Designing a minibinder against an Actinomycetes hemerythrin-like domain-containing protein

Target sequence: MGMEAPNHGTTMETPTEPGGRLAAFGNQLIEVHLWLREELARLREDVDAFLDGHDGRPRELRAHCLAFCSALTRHHTGEDAGAFPVLAERYPELRPVIEELVHDHQTVTGILRSLEDLLDGLEAGPGPAEARRVRAELDGLTALLESHFVYEEKKIVDALNALSTPTRDDSGADLPLPAWFESVVVGPDRAG

Starting binder sequence: MKDFEELEKFLKENKDEFKKFIKEEPDTSKYFEKAIKAMKKNPKNFSDSMIKMFLIHLYAFFKN

The two are predicted to dock like this:
């Protein structure tokens, strides 16, 4: 996968149908959110294994957490700095929604910092209070991210899709993604 | 948490709307049902700002 944003012809959004890859920006946001949900689920599995005593390697757990937190932060930063300003300018009626979404990102950032701090202090064989605290942060993160993703999708996917251009210009040549959206769909950091 | 009491009051007052949401959007409502179960099980795990954020999201699916 590398650094690619999905190309139009063949990939990610709709198998084999060129029209299903119309670079519909809202549909691409949904795909990024699906990937982030899957990455969070993998992190939760690793945390559960560590807290249950099945894996005593806290440095690897912290590295996994950092990788997830970085990917999520990069996605939210791409939205805050790129897609959201464009939406707010084109659709002034969305400004209150966009303010709520930026506030959501700030709340999530606080949870991520708290989780990172907790995992940074973990040693093999954490006590029951420490384990409860870590599970609490993950439960909160999961609940809020899942509701945030569906709220965001409900509120802005149609507007993002309305901003999408055809994948081709009048002559049939492919059009690139705009820079303000490309940063939103950039995948996980680990591919460098 | 006072916002958890507000969440419980909201759910009680909007039972029919939540049933409708579950019936009409079963995949989306699962995210909210899971979150509500977690909040009821361990309400101290969720700060007031987290619960406010959740309420704003849930309300959007009831009234819009």
């Amino acid at each position: 996968m590398g650094m690619e944003a999905p190309n139009h012809g063949t990939t990610m959004e709709t198998p084999t149908e060129p029209g299903g890859r119309l670079a519909a920006f809202g549909n691409q946001l949904i795909e990024v959110h699906l990937w982030l949900r899957e990455e969070l689920a993998r992190l939760r599995e690793d945390v559960d294994a560590f807290l249950d005593g099945h894996d005593g390697r806290p440095r690897e757990l912290r590295a996994h957490c950092l990788a997830f937190c970085s990917a999520l932060t990069r996605h939210h930063t791409g939205e805050d700095a790129g897609a959201f300003p464009v939406l707010a300018e084109r659709y002034p009626e969305l400004r209150p929604v966009i303010e709520e979404l930026v506030h959501d990102h700030q709340t999530v950032t606080g949870i991520l910092r708290s989780l990172e701090d907790l995992l940074d202090g973990l040693e093999a064989g954490p006590g029951p209070a420490e384990a409860r605290r870590v599970r609490a942060e993950l439960d909160g993160l999961t609940a809020l991210l899942e509701s945030h993703f569906v709220y965001e999708e409900k509120k802005i996917v149609d507007a993002l899709n309305a901003l999408s251009t055809p994948t081709r210009d009048d002559s049939g040549a492919d059009l690139p993604l705009p820079a303000w959206f490309e940063s939103v769909v950039v995948g996980p950091d680990r591919a460098g | 948490m006072k916002d958890f009491e507000e969440l419980e009051k909201f759910l009680k007052e909007n039972k029919d709307e939540f049933k409708k949401f579950i019936k009409e959007e079963p995949d989306t409502s699962k995210y909210f049902e899971k979150a509500i179960k977690a909040m009821k099980k361990n309400p101290k795990n969720f700060s007031d700002s987290m619960i406010k954020m959740f309420l704003i999201h849930l309300y959007a699916f009831f009234k819009n």

All structures and effects described here were computed rather than measured, so they are plausible predictions that remain untested.

The first candidate carried E33→Q, F46→Y, A60→S and N64→D. In the starting binder, loop residue F46 rested on the target's G140, A60 in helix 3 touched its Y151, N64 grazed its K154 and K155, and E33 had no lasting contact. Predicted affinity was essentially unchanged, and the starting design was kept. Y46 still covered G140 and S60 reached both Y151 and K154, while Q33 and D64 stayed clear of the target. Keeping a ring at 46 and a small residue at 60 probably preserved the fit.

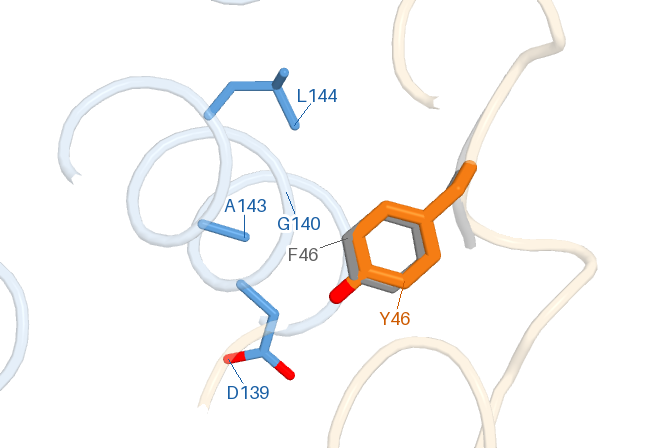
F46→Y beside target residues D139, G140, A143 and L144, with the old side chain gray, the new one orange and the target's residues blue. Only one of the repeated predictions is pictured each time, with dashes for its possible hydrogen bonds; the text follows the consensus of the predictions, so the two can differ.

The second candidate combined T28→N in helix 2 with S49→G in helix 3. T28 had leaned on the target's V150, and S49 had only brushed its T107. Computed binding stayed about level, so neither mutation was adopted. N28 still met V150, and G49 gave up a contact that was apparently too faint to matter.

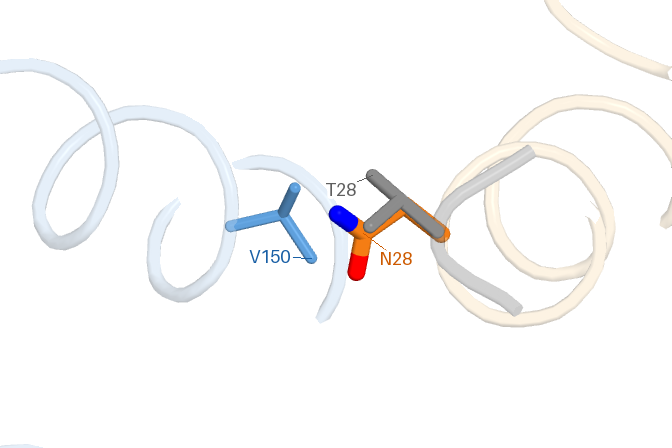
T28→N next to the target's V150.

Next came M50→H, M53→Y, F54→Y and F61→L, all in helix 3. M50 had sat against the target's I111, G140 and L144, and M53 against its D104, T107, L144 and H148. F54 had skimmed L144 and S147, and F61 had covered V150 and K154. Predicted affinity was far lower, and the model could not place the binder reliably. Flexible methionines can mould to a largely nonpolar surface, so stiffer, more polar rings may have fitted poorly, though no single mutation could be blamed.

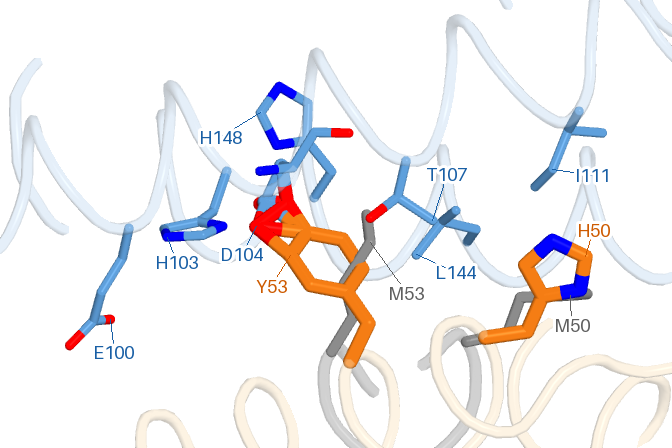
M53→Y and M50→H with the target's E100, H103, D104, T107, I111, L144 and H148.

The fourth candidate paired A35→V, where the helix 2 alanine faced the target's A143, with F61→E, where the ring lay over its V150 and K154. Computed binding went down sharply, leaving no trustworthy bound structure. Glutamate might seem a good partner for a lysine, but it would also put charge beside V150 and remove a broad nonpolar face. The branched valine may have crowded A143 as well.

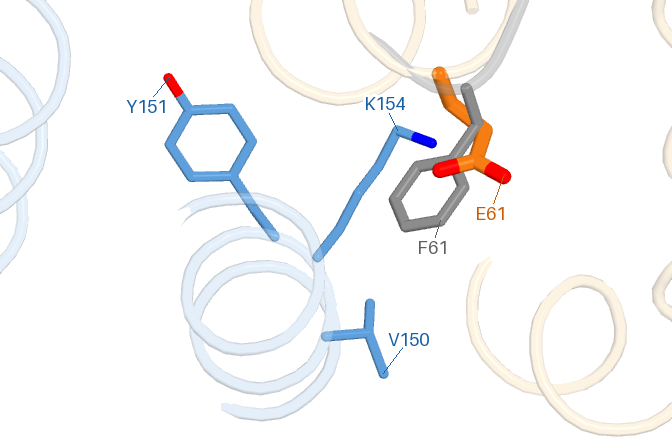
F61→E, laid onto the earlier design's pose, near the target's V150, Y151 and K154.

Candidate five made the mutations M39→I, N42→K, F46→Y and H57→Q. Binder residues M39 and N42 were off the interface, and F46 lay on the target's G140. H57, in helix 3, hydrogen bonded to the target's D104 and S147 and to the backbone of S147 and H148, while nestling against Y151. The result was much lower predicted affinity and an uncertain placement. Since F46→Y had been tolerated before, H57→Q was the main suspect: glutamine can form hydrogen bonds, but lacks histidine's flat ring and fixed geometry.

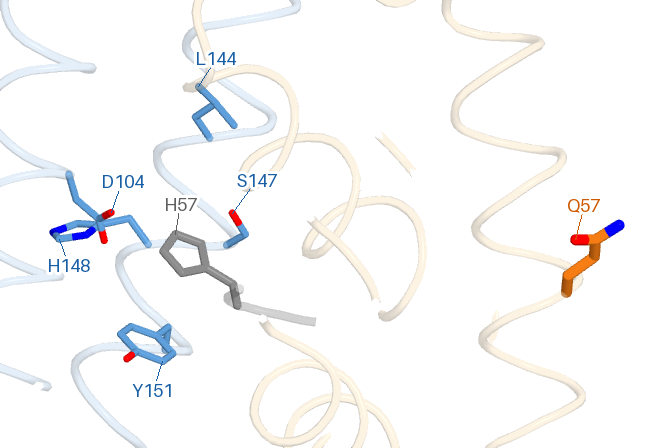
H57→Q, laid onto the earlier design's pose, among the target's D104, L144, S147, H148 and Y151.

The sixth candidate changed K34→Q, at a helix 2 position without a stable target contact, and F61→Y, at the ring covering the target's V150 and K154. Computed binding fell a long way. Y61 kept both partners, Q34 touched nothing consistently, and the binder's M50 lost contact with the target's G140. These small shifts did not explain so large a drop, which could have come from the added hydroxyl, the lost positive charge or both.

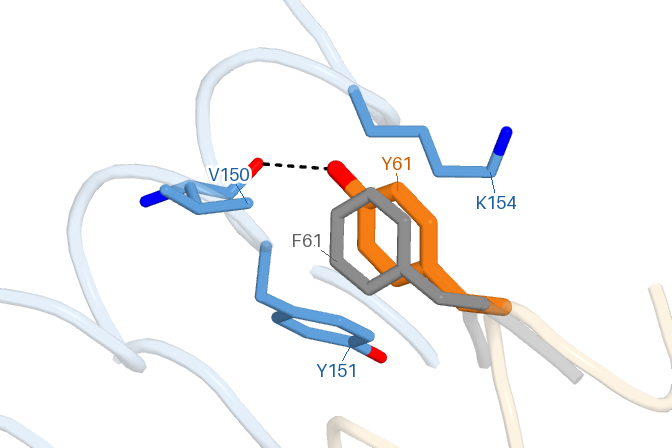
F61→Y alongside the target's V150, Y151 and K154.

Y31→F and F46→R followed. Y31 in helix 2 had lain against the target's E146, and F46 against its G140. Predicted affinity dropped steeply, and no dependable binding mode emerged. Glycine leaves a flat patch on a helix that a ring can cover, and a flexible, charged arginine was probably a poor substitute. Losing the hydroxyl of Y31 may also have contributed.

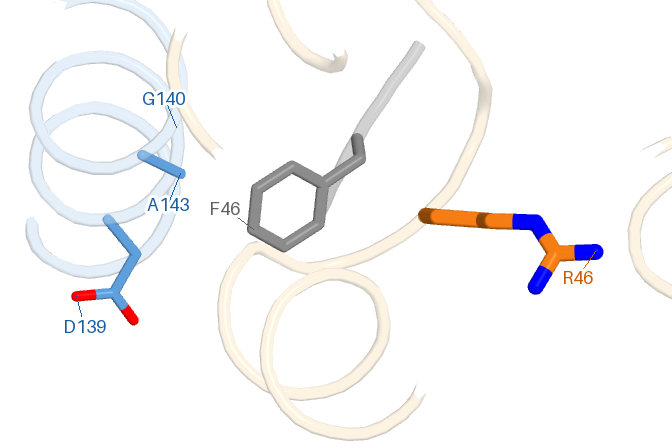
F46→R, laid onto the earlier design's pose, by the target's D139, G140 and A143.

The eighth candidate brought together E33→Q, K34→R, F46→Y and N64→D. Neither E33 nor K34 had engaged the target, F46 had rested on its G140, and N64 had grazed its K154 and K155. Predicted affinity was higher, and this became the best design so far, with all four mutations carried forward. R34 formed a salt bridge with the target's E146 and D64 formed one with its K154. Y46 stayed on G140, although the binder's M50 slipped off it. The first candidate had shared three of these mutations without benefit, which pointed to arginine's reach toward an acidic patch, but that candidate's A60→S blurred the comparison.

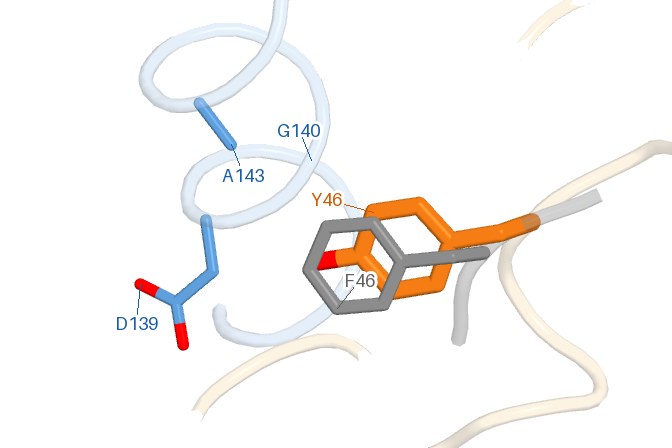
F46→Y with the target's D139, G140 and A143.

On this new background, the ninth candidate added E13→D and H57→Y. E13 was in helix 1, away from the interface, whereas H57 held its hydrogen bonds to the target's D104, S147 and H148. Computed binding went down heavily, and the binder's position became unclear. Tyrosine kept a ring but was probably too long to reproduce those bonds. Together with the glutamine result, this suggested that the site needed both histidine's size and its polar atoms.

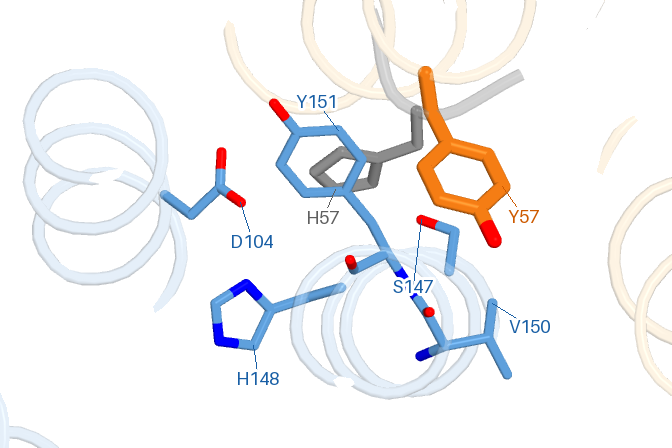
H57→Y, laid onto the earlier design's pose, amid the target's D104, S147, H148, V150 and Y151.

Candidate ten had A38→S and F54→I. A38 in helix 2 had no regular partner on the target, while F54 now touched its S147. Predicted affinity came out far lower. S38 stayed out of contact and I54 met the target's L144 instead. The binder's M50 regained the target's G140, but Y46 left it, and the binder's I56 lost the target's Y151. Swapping a large ring for a branched side chain may have altered how helix 3 was seated.

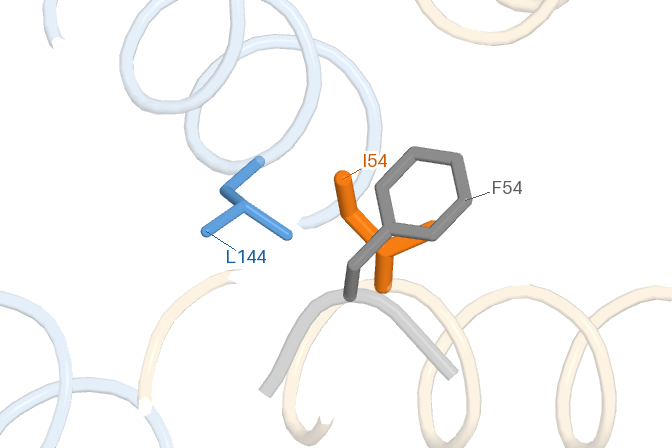
F54→I near the target's L144, with the old binder laid onto the new pose.

The eleventh candidate introduced T28→L, A38→R, N45→L and D64→Q. T28 had touched the target's V150, loop residue N45 its A136, and D64 had paired with its K154, while A38 was free. There was a large fall in computed binding, and the binder shifted on the target. L28 moved to the target's E146 and S147, R38 formed a salt bridge with its D139, L45 reached its R132, R133 and A136, and Q64 disengaged. The binder's E25 picked up K154, but its Y31 and F32 both left V150 and its Y46 left G140. The new contacts seemingly could not make up for the displaced aromatic rings.

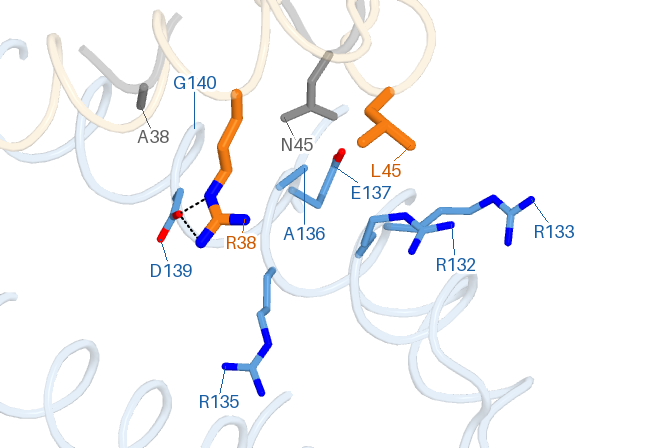
N45→L and A38→R with the target's R132, R133, R135, A136, E137, D139 and G140.

The twelfth candidate tried T28→I and I56→R. T28 had been against the target's V150, and I56 in helix 3 against its Y151. Computed binding went up, and both mutations were carried forward in the new best design so far. I28 kept the V150 contact with a more hydrophobic side chain. R56 stayed against Y151, hydrogen bonded to it, and formed salt bridges with the target's E100 and D104, while the binder's M53 lost touch with L144. Arginine likely suited the spot because its stem could lie along the ring while its charged tip reached the acids, although I28 may have shared the credit.

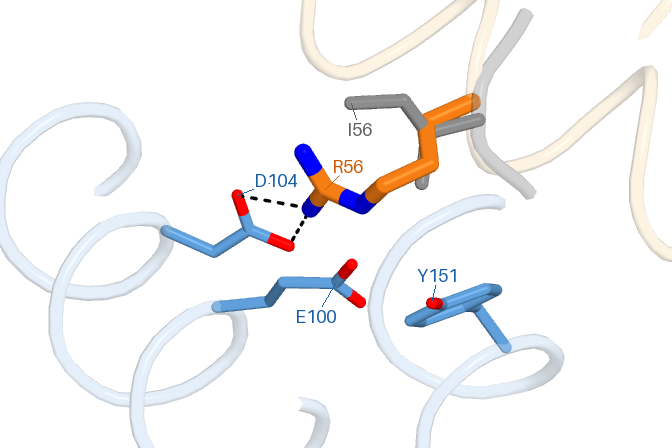
I56→R beside the target's E100, D104 and Y151.

F32→W, R34→Q, M50→T and F61→E made up candidate thirteen. F32 in helix 2 had covered the target's S147 and V150. R34 by now lay against its D139 and A143, hydrogen bonding to T142 and the D139 backbone, though close to the like-charged R44. M50 had touched T107, I111 and L144, and F61 had touched V150 and K154. Predicted affinity was lower. W32 retained only V150, Q34 only D139 and T50 only L144, and E61 hardly reached its partners. The binder's I28 and Y31 also came off V150. Despite a few gains elsewhere, thinner nonpolar coverage and the loss of R34's hydrogen bonds were the likely costs.

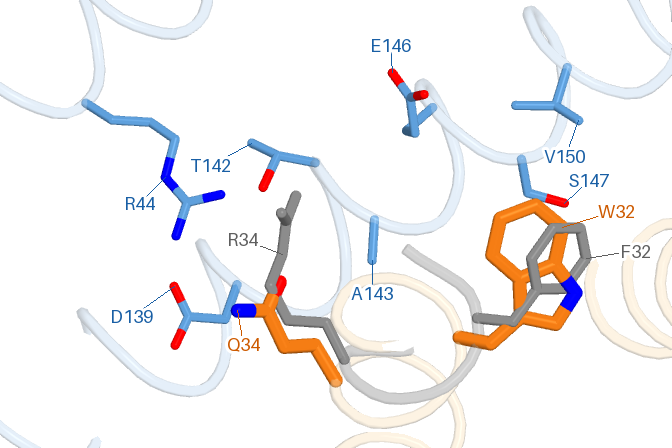
R34→Q and F32→W with the target's R44, D139, T142, A143, E146, S147 and V150.

The fourteenth candidate used S49→N and D64→L. S49 had brushed the target's T107, and D64 had made the salt bridge to its K154. Computed binding hardly moved, so the best design so far stood. N49 made only glancing contact with the target's H103 and T107, and L64 leaned on K154. That salt bridge was apparently replaceable, perhaps because lysine's carbon chain also offers a nonpolar surface.

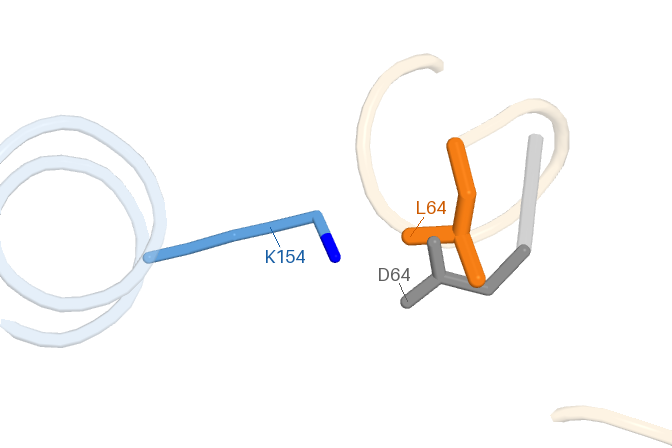
D64→L next to the target's K154.

Then came R34→E, K41→L, Y46→K and R56→A. R34 had engaged the target's D139, T142 and A143, and K41 in helix 2 had skimmed its A136. Y46 had covered its G140 and L144, and R56 had bound its E100, D104 and Y151. Predicted affinity was much lower, with no credible complex. Placing an acid near D139, removing the ring at 46 and cutting off R56's salt bridges could each have hurt.

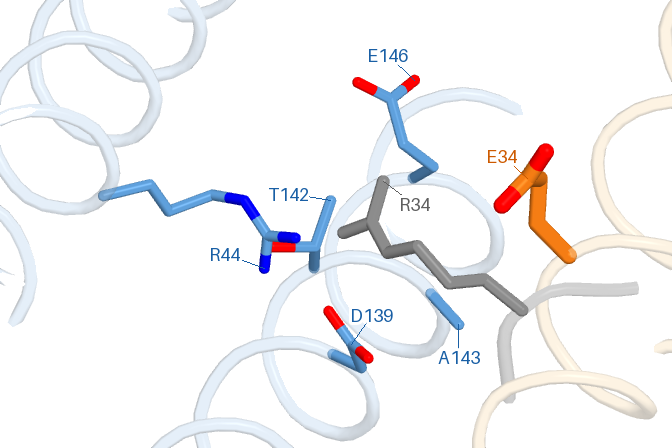
R34→E with the target's R44, D139, T142, A143 and E146.

Candidate sixteen contained F32→L, A35→L, K41→E and F61→N. F32 had rested on the target's S147 and V150, and F61 on its V150 and K154. A35 had lightly touched its A143 and L144, and K41 its A136. Computed binding went down. L35 made fuller contact with G140, A143 and L144, and E41 still skimmed A136, but L32 and N61 no longer held the target. The binder's F54 also lost L144, and its H57 lost the hydrogen bond to D104. The larger residue at 35 evidently did not compensate, and the missing rings were a plausible cause.

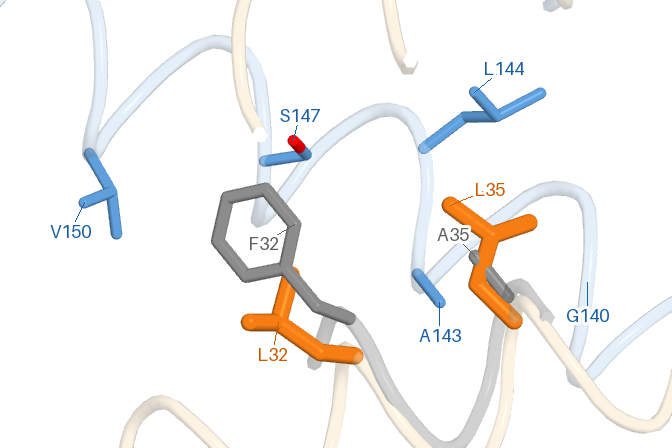
A35→L and F32→L with the target's G140, A143, L144, S147 and V150.

The best design overall was the twelfth candidate, which differed from the start by T28→I, E33→Q, K34→R, F46→Y, I56→R and N64→D. Its predicted affinity was far higher than the starting binder's, and its interface was modelled with confidence.

Final binder sequence: MKDFEELEKFLKENKDEFKKFIKEEPDISKYFQRAIKAMKKNPKNYSDSMIKMFLRHLYAFFKD

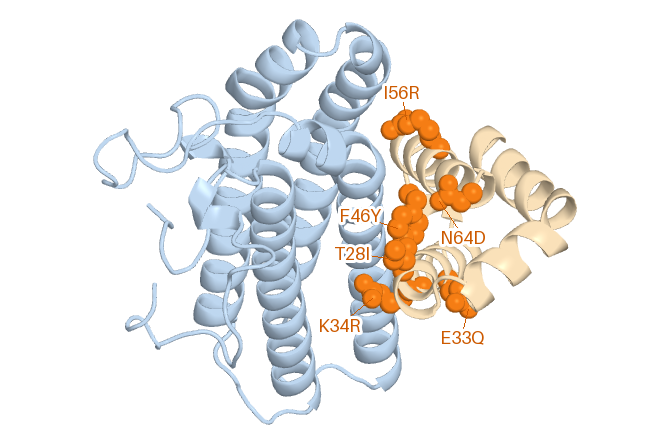
The whole final complex, with the target pale blue, the binder pale orange and side chains that differ from the start shown as orange spheres.

Taken together, the predictions favored a binder with histidine at 57, hydrogen bonded to the target's D104 and S147 and flanked by nonpolar contacts. On one side, the binder's I28, Y31, F32 and F61 surrounded the target's V150. On the other, M50, M53 and F54 covered its T107, I111 and L144, with phenylalanine or tyrosine at 46 over G140. Arginine was favored at 56, facing the target's E100, D104 and Y151, and at 34, near its D139, T142 and E146. Binder positions 49 and 64 were more forgiving, and 60 accepted alanine or serine.

The predictions argued against replacing H57 or F61, putting a positive charge at 46, swapping the methionines for polar residues, or adding contacts that pulled the rings away from V150 and G140. Because mutations always came in groups, these preferences were inferences from the overall pattern.